# Editing an antibody against a DUF2635 domain

An aspartate sits in a loop just past a short helix of our target, a DUF2635 domain-containing protein from Enterobacterales. The starting antibody Fv meets it with both a salt bridge and a hydrogen bond. Nothing here is measured in a lab: the structures and the outcomes are all computed.

Target: MSQITVKAAPGVRVPREENARRYITDDTEVQVESTSAYYLRQISAGDLLIVAPGKVSSSSVGTKTKTEVSDGQS

Starting binder: VH: QVQLVQSGAEVKKPGSSVKVSCKAFGGSLSKYLISWVRQAPGQGLEWMGRIIPIYGYANYAQKFQGRVTLIADKSTNTAYMELSSLRSEDTAVYYCAGADRSSELVSLDIWGQGTMVTVSS VL: DIQMTQSPSSLSASVGDRVTITCRASQGVLSFLAWYQQKPEKAPKSLIYAASTLQSGVPSRFSGSGSGTDFTLTISSLQPEDFATYYCQQGLNQLWTFGGGTKVEIK

Folding the sequences together gives this model.
């Protein structure tokens, strides 16, 4: 009954449960069932983000950090 | 099975920065979400942020946005937390903690030993 | 950020007592709720994840319940090793938050 709106994390593509040839991307908002084990796993793993309908992206959202750094290397 | 080992205690002056390391042993850092959690003396746990090492992507608590940077170095299997513009209220034990990405509805099931950071003039 | 209100902040209890600790989220977190135990000068230990699932090796006297906004940790018969501080933690939307903690003390 209840749906939640999701989008993929930056740079991530997540196959849709109902059609694996289609993806949820980081610039598309998609409604999914909040009881879907598939989508809940993707949210838990950090591949999907829950967004509120009409919410502005001004809150503390993910930031891509600088890639791997080896401390102490010249 | 996986063990997180953190760098040693630090004493810092206000206005400076600190960088705490968290090295994974017995498994790949890339299998985890790595959170940083601090605890001031006599206080509760405070989540600072989390990095997904395989993507290099981090989320921060709003309180720390702009002051904290999380880094994962897959070649050394080490995560880092850097906190800038230190204040006395930043005096705390800083933990790194891992949640296995393969688990359903993850929790922080492995924890580093903690790193005491003392900020005093 | 989602606020977690944990109550009580402390309680005194005797061995054998039933202990109940609650957490309320400022908005729904589905079942993205975990419980942790922390003893003095130790890192926290995971007890329960997904609101109600016991972590491996955790005694069955611990149980969790709830979904959405209201969650409960119950210790059915308190043991000497259970005197500790307990924290709830929500993990929705990659912005994780701990409750303020509940210290369980010897009466």
């Amino acid at each position: 009954m209840s749906q939640i709106t999701v989008k993929a994390a930056p740079g991530v593509r997540v196959p849709r449960e109902e059609n694996a040839r289609r993806y949820i991307t980081d610039d598309t908002e998609v409604q999914v069932e909040s009881t879907s084990a598939y989508y809940l796993r993707q949210i838990s793993a950090g591949d999907l983000l829950i967004v509120a309908p009409g919410k502005v992206s001004s809150s503390s959202v993910g930031t891509k950090t600088k890639t791997e750094v080896s401390d102490g290397q010249s | 099975q996986v063990q997180l080992v953190q760098s040693g205690a630090e004493v810092k002056k206000p206005g400076s920065s600190v960088k705490v390391s968290c090295k994974a042993f017995g498994g790949s850092l890339s299998k985890y979400l790595i959170s940083w959690v601090r605890q001031a003396p006599g206080q509760g746990l405070e989540w600072m942020g989390r990095i997904i090492p395989i993507y290099g992507y981090a989320n921060y608590a709003q309180k720390f946005q702009g002051r904290v940077t999380l880094i994962a170095d897959k070649s050394t299997n080490t995560a880092y937390m850097e906190l800038s513009s230190l204040r006395s209220e930043d005096t705390a034990v800083y933990y790194c903690a891992g949640a296995d990405r393969s688990s359903e509805l993850v929790s922080l099931d492995i924890w580093g030993q903690g790193t005491m950071v003392t900020v005093s003039s | 950020d989602i606020q977690m209100t944990q109550s009580p902040s402390s309680l005194s209890a005797s061995v054998g007592d039933r202990v109940t600790i609650t957490c309320r989220a400022s908005q729904g977190v589905l079942s993205f709720l975990a419980w942790y135990q922390q003893k003095p000068e130790k890192a926290p230990k995971s007890l329960i994840y997904a609101a109600s699932t016991l972590q491996s090796g955790v005694p069955s006297r611990f149980s969790g319940s709830g979904s959405g906004t209201d969650f409960t940790l119950t210790i059915s018969s308190l043991q000497p090793e259970d005197f500790a501080t307990y924290y709830c933690q929500q993990g929705l939307n990659q912005l994780w938050t701990f409750g303020g903690g509940t210290k369980v003390e010897i009466k």

Numbering is sequential along each chain. Binder residues are labelled heavy or light, and all others belong to the target.

That aspartate is D47, and its partners are heavy R101 and heavy Y55. Heavy CDR-H3 and light F32 meet the helix around S44, while light CDR-L3 lies against the strand carrying L49 and I50. A script picks the edits, and each design is built on and compared with the best so far, called the reference.

## Design 1: heavy Y57D, light L30I

Heavy Y57 in CDR-H2 rests on P10, and light L30 in CDR-L1 on I4. With these edits, the binder is predicted to bind about as before, so the reference stays.

The pose shifts. Heavy D57 makes no lasting contact and heavy Y55 stops packing on D47, while light I30 reaches L40 as well as I4. The gains and losses may cancel.

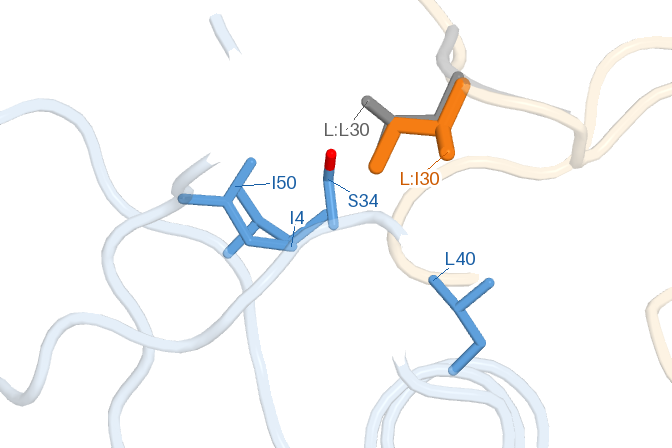
Light L30I near target I4, S34, L40 and I50, with the old binder laid onto the new pose, the old side chain gray, the new one orange and target residues blue. Throughout, dashed lines are the polar contacts of just the one model drawn; some don't hold up in repeat predictions, and the text doesn't count them.

## Design 2: heavy L33K, heavy L105F, light L95H

Heavy L33 packs against A45, heavy L105 hydrogen-bonds to S44 through its backbone, and light L95 has no steady contact. Once these edits are introduced, the binder is predicted to be weaker, and they are dropped.

There is no reliable pose to inspect. A charged lysine against alanine's methyl group is a plausible mismatch, but any of the edits could be responsible.

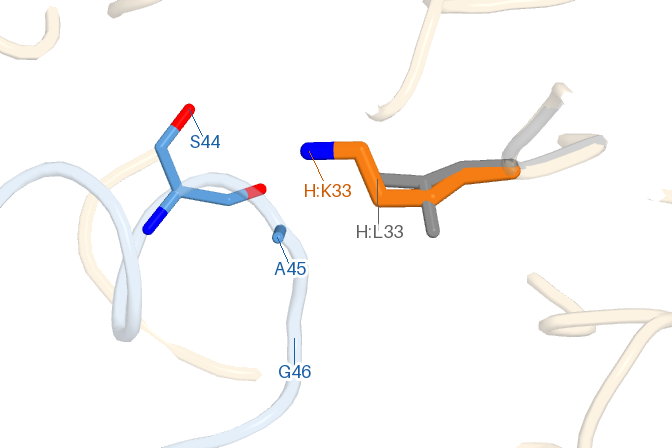
Heavy L33K near target S44, A45 and G46, with the variant laid onto the earlier design's pose.

## Design 3: heavy Y55I, light S31I

Heavy Y55 packs on V12 and D47 and hydrogen-bonds to D47. Light S31 makes no lasting contact. Here's what the pair does: it raises predicted affinity, and this design becomes the reference.

In a shifted pose, heavy I55 keeps V12, gives up D47 and forms a backbone hydrogen bond to K64. The heavy P53 backbone bonds to T67, heavy Y57 reaches L49, and light I31 grazes L40. These additions may outweigh the lost bond, though neither edit can be credited alone.

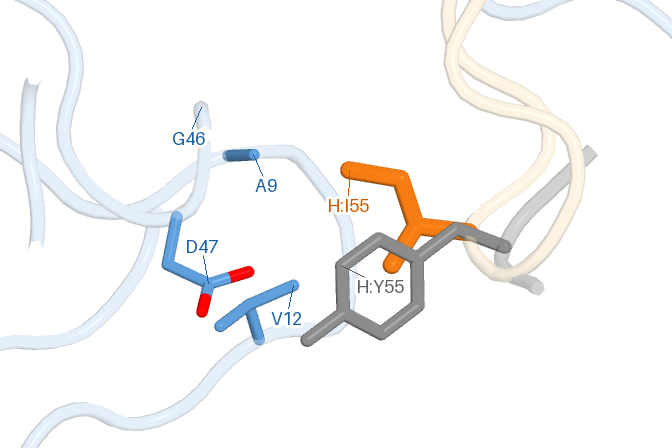
Heavy Y55I with target A9, V12, G46 and D47.

## Design 4: heavy S103E, light L30W

Heavy S103 brushes R41, and light L30 lightly touches I4, S34, L40 and I50. In terms of predicted binding, these edits are a step backward, and the reference stands.

No dependable pose emerges. Glutamate looks like a natural partner for R41, but any benefit may be overwhelmed by fitting tryptophan into a space already bordered by target side chains.

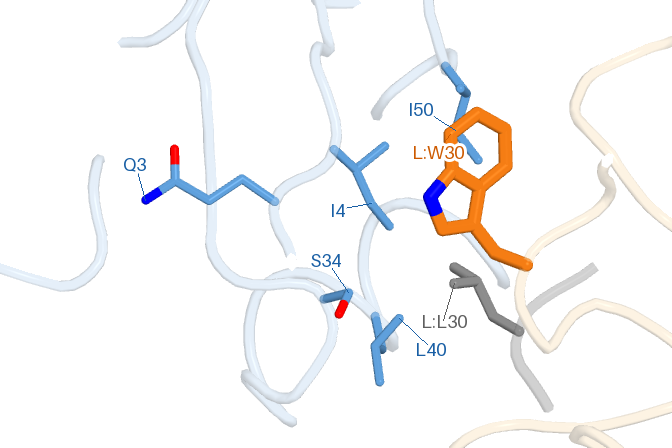
Light L30W with target Q3, I4, S34, L40 and I50.

## Design 5: heavy I55Y, light V29I, light L95V

Heavy I55, which touches V12 and bonds to K64, returns to tyrosine. Light V29 and light L95 have no steady target contacts. This variant is predicted to bind more strongly and takes over as the reference, keeping light S31I.

Heavy Y55 again packs on V12 and D47, with its hydrogen bond to D47 restored, and light Q94 picks up L49. Heavy P53 loses T67, and heavy Y57 loses L49 and a bond to the G62 backbone. Tyrosine suits this spot, offering a ring to valine and a hydroxyl to aspartate. The light edits still make no contact, but could help indirectly.

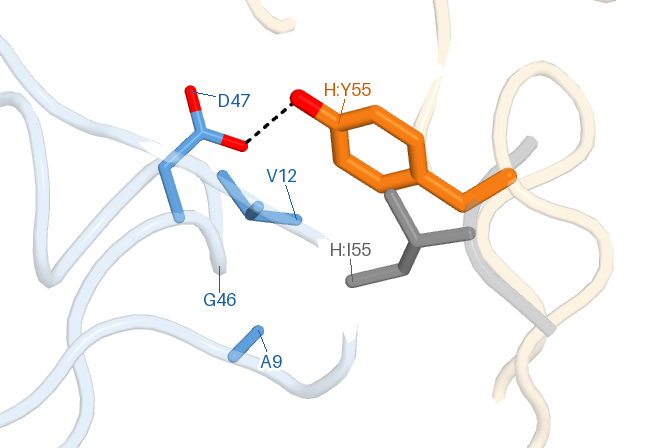
Heavy I55Y with target A9, V12, G46 and D47.

## Design 6: heavy R50N, heavy V106L

Heavy R50 just reaches G46. Heavy V106 packs on S44 and hydrogen-bonds to it through the backbone. Carrying these edits, the binder is predicted to bind less readily, so neither is kept.

Heavy N50 loses touch, while heavy L106 holds S44 and adds A45. The pose shifts: light Q94 leaves L49 for G46 and the S44 backbone, heavy I52 loses G46, and heavy L105 loses L40. The new contacts apparently do not repay the lost packing.

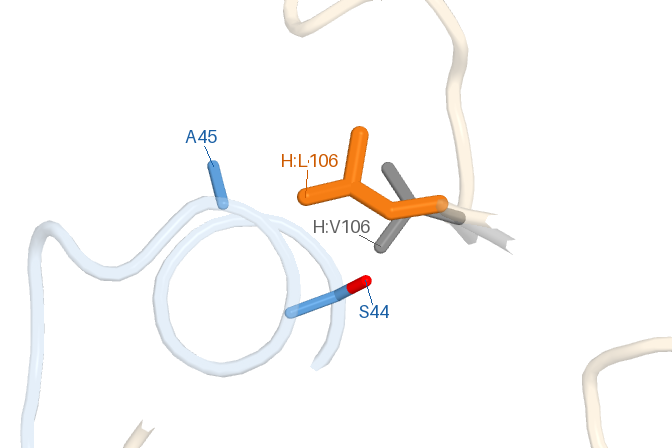
Heavy V106L with target S44 and A45.

## Design 7: light F32V, light Q94F

Light F32 lies across L40, I43 and S44 on the helix, and light Q94 rests against L49. Once both are replaced, the binder is predicted to be far weaker. The reference is unchanged.

The complex can no longer be placed with confidence. Valine is probably too small to cover the helix as a phenyl ring does, and the new ring at light 94 may crowd its surroundings.

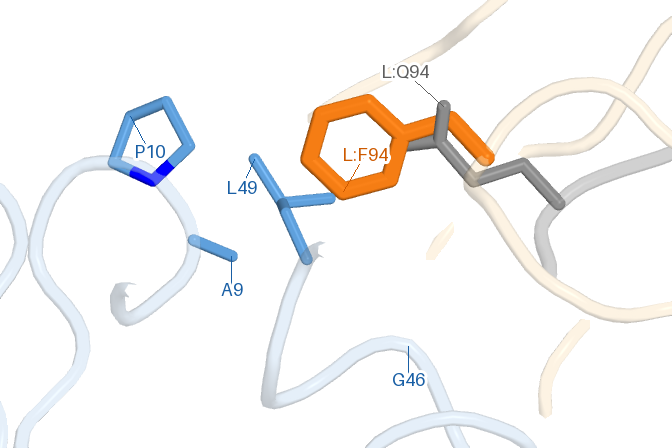
Light Q94F with target A9, P10, G46 and L49.

## Design 8: heavy L105V, light L30F

Heavy L105 packs on L40, while light L30 skims I4, S34, L40 and I50. Here's what these edits do: they lower predicted affinity, and both are discarded.

The pose is too uncertain to read. Valine may fall short of L40. Alternatively, light 30 may lack room for a ring, which would also fit design 4, though neither design changes that position alone.

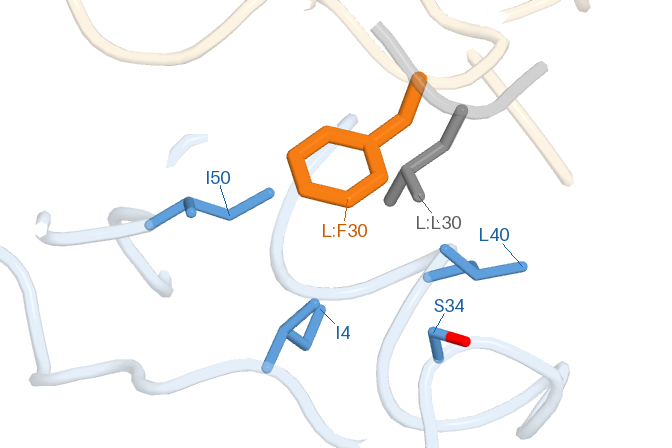
Light L30F with target I4, S34, L40 and I50.

## Design 9: heavy Y55K, heavy Y57E

Heavy Y55 contacts V12 and D47, and heavy Y57 packs on P10 and hydrogen-bonds to its backbone. In terms of predicted binding, this pair is a large step backward, so the reference holds.

No trustworthy pose remains. Lysine might seem suited to D47, but heavy R101 already supplies a positive charge there. Since design 1 tolerates an acid at heavy 57, suspicion falls on losing the hydrophobic cover over V12, which both tyrosine and isoleucine provide.

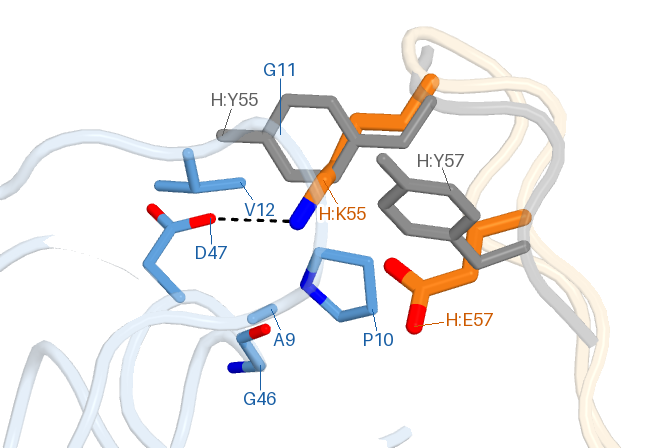
Heavy Y55K and Y57E with target A9, P10, G11, V12, G46 and D47.

## Design 10: light G91N

Light G91 in CDR-L3 has no lasting contact with the target. The G91N variant is predicted to bind more strongly and becomes the reference.

The credit belongs to this single edit, yet contacts do not explain it: light N91 has no steady target partner either. The pose shifts, so perhaps replacing flexible glycine settles the loop that presents light L92, N93 and Q94.

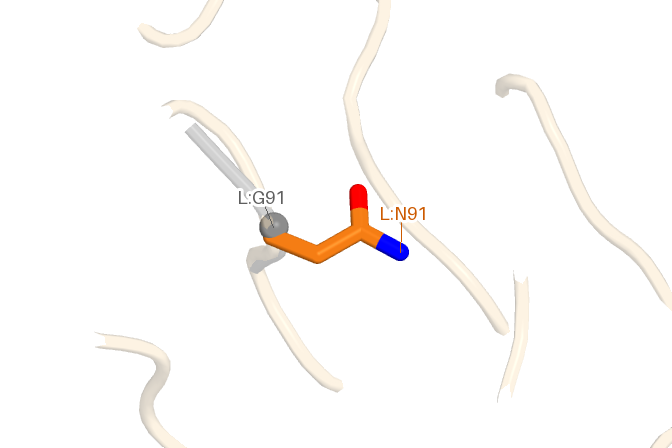
Light G91N, with the old binder laid onto the new pose and no target residue near enough to draw.

## Design 11: heavy Y57T, heavy S102D

Heavy Y57 packs on P10, and the heavy S102 backbone hydrogen-bonds to R41. With these edits, the binder is predicted to bind more readily, and both pass into the new reference.

Neither new residue holds a steady contact. Instead the pose shifts, light L30 trades S34 for I50, and light L92 gains P53. That hydrophobic packing may be the benefit. Aspartate could also feel the charge of R41, but no salt bridge appears.

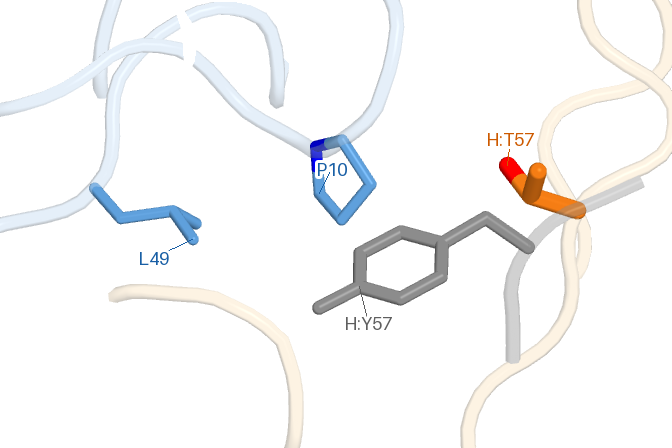
Heavy Y57T with target P10 and L49.

## Design 12: heavy L29I, heavy K31R

Heavy L29 and K31, both in CDR-H1, make no steady target contact. Once they are changed, the binder is predicted to be neither tighter nor weaker, and the reference stays.

The replacements do not engage the target either. Conservative swaps away from the interface probably have little to alter.

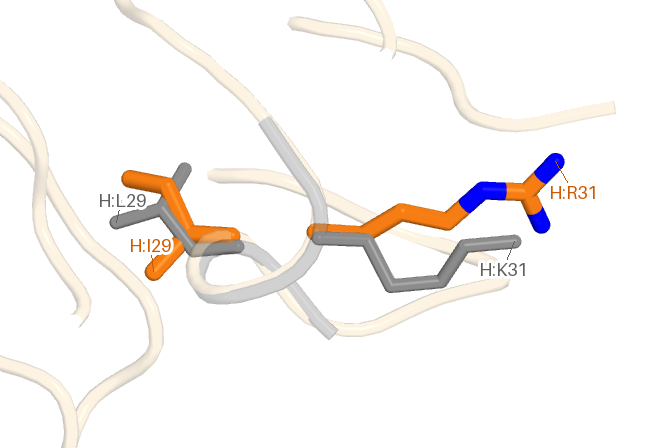
Heavy L29I and K31R, with no target residue near enough to draw.

## Design 13: heavy L29I, heavy G56D, heavy A58P

Like heavy L29, the CDR-H2 residues heavy G56 and A58 have no lasting target partner. Here's what these edits do: they leave predicted affinity about the same, and none is kept.

The new residues stay off the target, and light L92 loses P53 at no evident cost. CDR-H2 seems to tolerate both an acid and a rigid proline here.

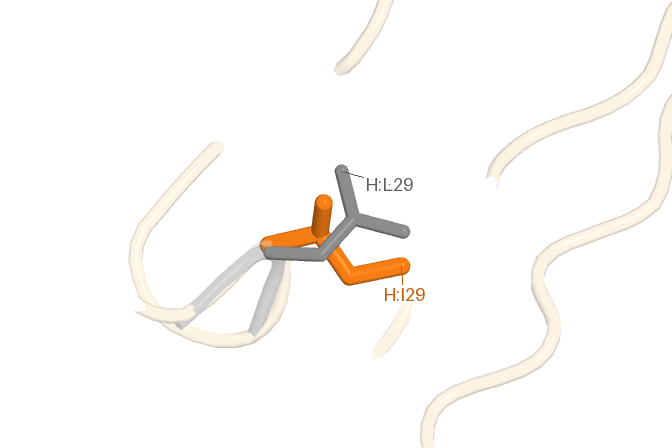
Heavy L29I, with the old binder laid onto the new pose and no target residue near enough to draw.

## Design 14: heavy L29I, heavy G56D

The same non-contacting heavy L29 and G56 change, this time without the proline. In terms of predicted binding, this is neither a gain nor a loss, so the reference remains.

Neither new side chain engages the target, though the heavy D102 backbone gains a hydrogen bond to R41. An extra bond in a model need not improve the design.

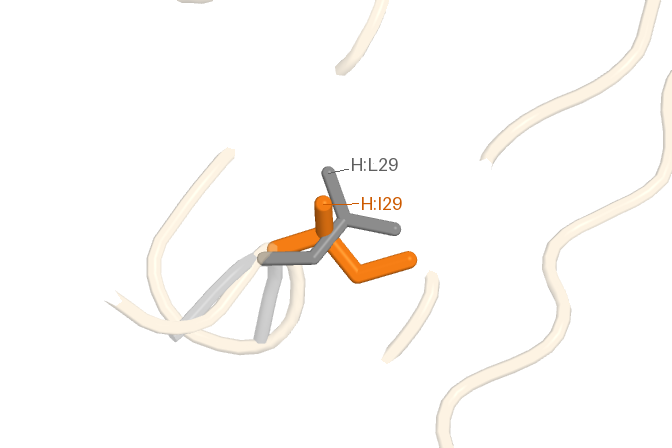
Heavy L29I, with no target residue close enough to show.

## Design 15: heavy R50K, light N93L

Heavy R50 grazes G46. Light N93 packs on L49 and I50 and hydrogen-bonds to the I50 backbone. This variant is predicted to bind far less strongly and is set aside.

Heavy K50 makes no steady contact, and light L93 keeps only the packing on I50. As the pose shifts, heavy L33 loses A45, light L92 loses P53, and light L30 swaps I50 for S34. Leucine's side chain cannot hydrogen-bond to a strand's backbone, which is a likely cost. However, design 6 also replaces heavy R50 and also suffers, so that arginine may matter too.

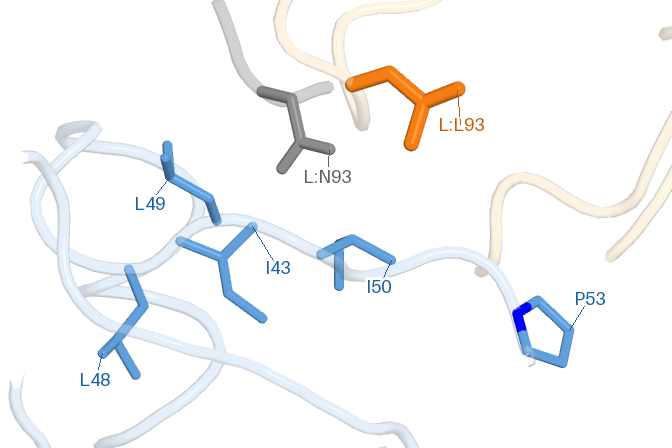
Light N93L with target I43, L48, L49, I50 and P53.

## What this target wants

The best overall is design 11, which has a confident modelled interface and is predicted to bind far better than the start. It carries heavy Y57T and S102D, plus light V29I, S31I, G91N and L95V.

Final binder: VH: QVQLVQSGAEVKKPGSSVKVSCKAFGGSLSKYLISWVRQAPGQGLEWMGRIIPIYGTANYAQKFQGRVTLIADKSTNTAYMELSSLRSEDTAVYYCAGADRDSELVSLDIWGQGTMVTVSS VL: DIQMTQSPSSLSASVGDRVTITCRASQGILIFLAWYQQKPEKAPKSLIYAASTLQSGVPSRFSGSGSGTDFTLTISSLQPEDFATYYCQQNLNQVWTFGGGTKVEIK

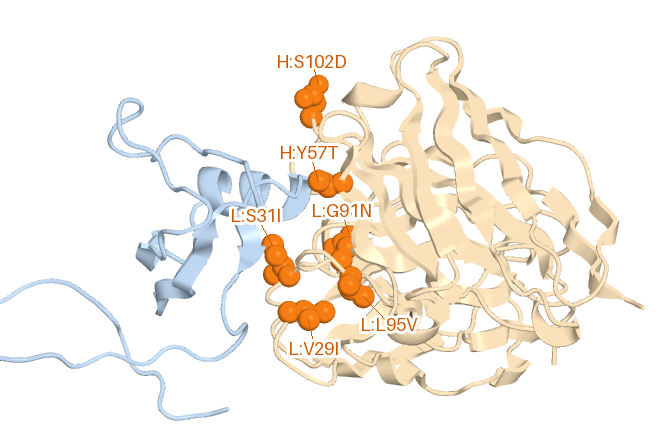
The whole final complex, with the target pale blue, the binder pale orange and side chains that differ from the start as orange spheres.

At D47, the predictions favor a salt bridge from heavy R101, which also bonds to the A45 backbone and was never edited. Beside it, heavy 55 wants a hydrophobic side chain over V12, with tyrosine adding a hydrogen bond to D47.

Along the helix, they favor nonpolar cover: an aromatic ring at light 32 across L40, I43 and S44, and leucines at heavy 33 on A45 and heavy 105 on L40 and S44. Heavy V106 adds packing and a backbone bond to S44.

At the strand, they favor aliphatic residues at light 30 and 92 against I50, and polar amides at light 93 and 94 against L49, with light N93 bonding to the I50 backbone. Behind these contacts, light 91 does better as asparagine than glycine, while heavy 57 does not need its ring.

The predictions argue against lysine at heavy 33 or 55, rings at light 30 or 94, shrinking light F32, and replacing light N93, heavy R50, heavy L105 or heavy V106. Each of those warnings comes from combined edits, so none is pinned to a single position.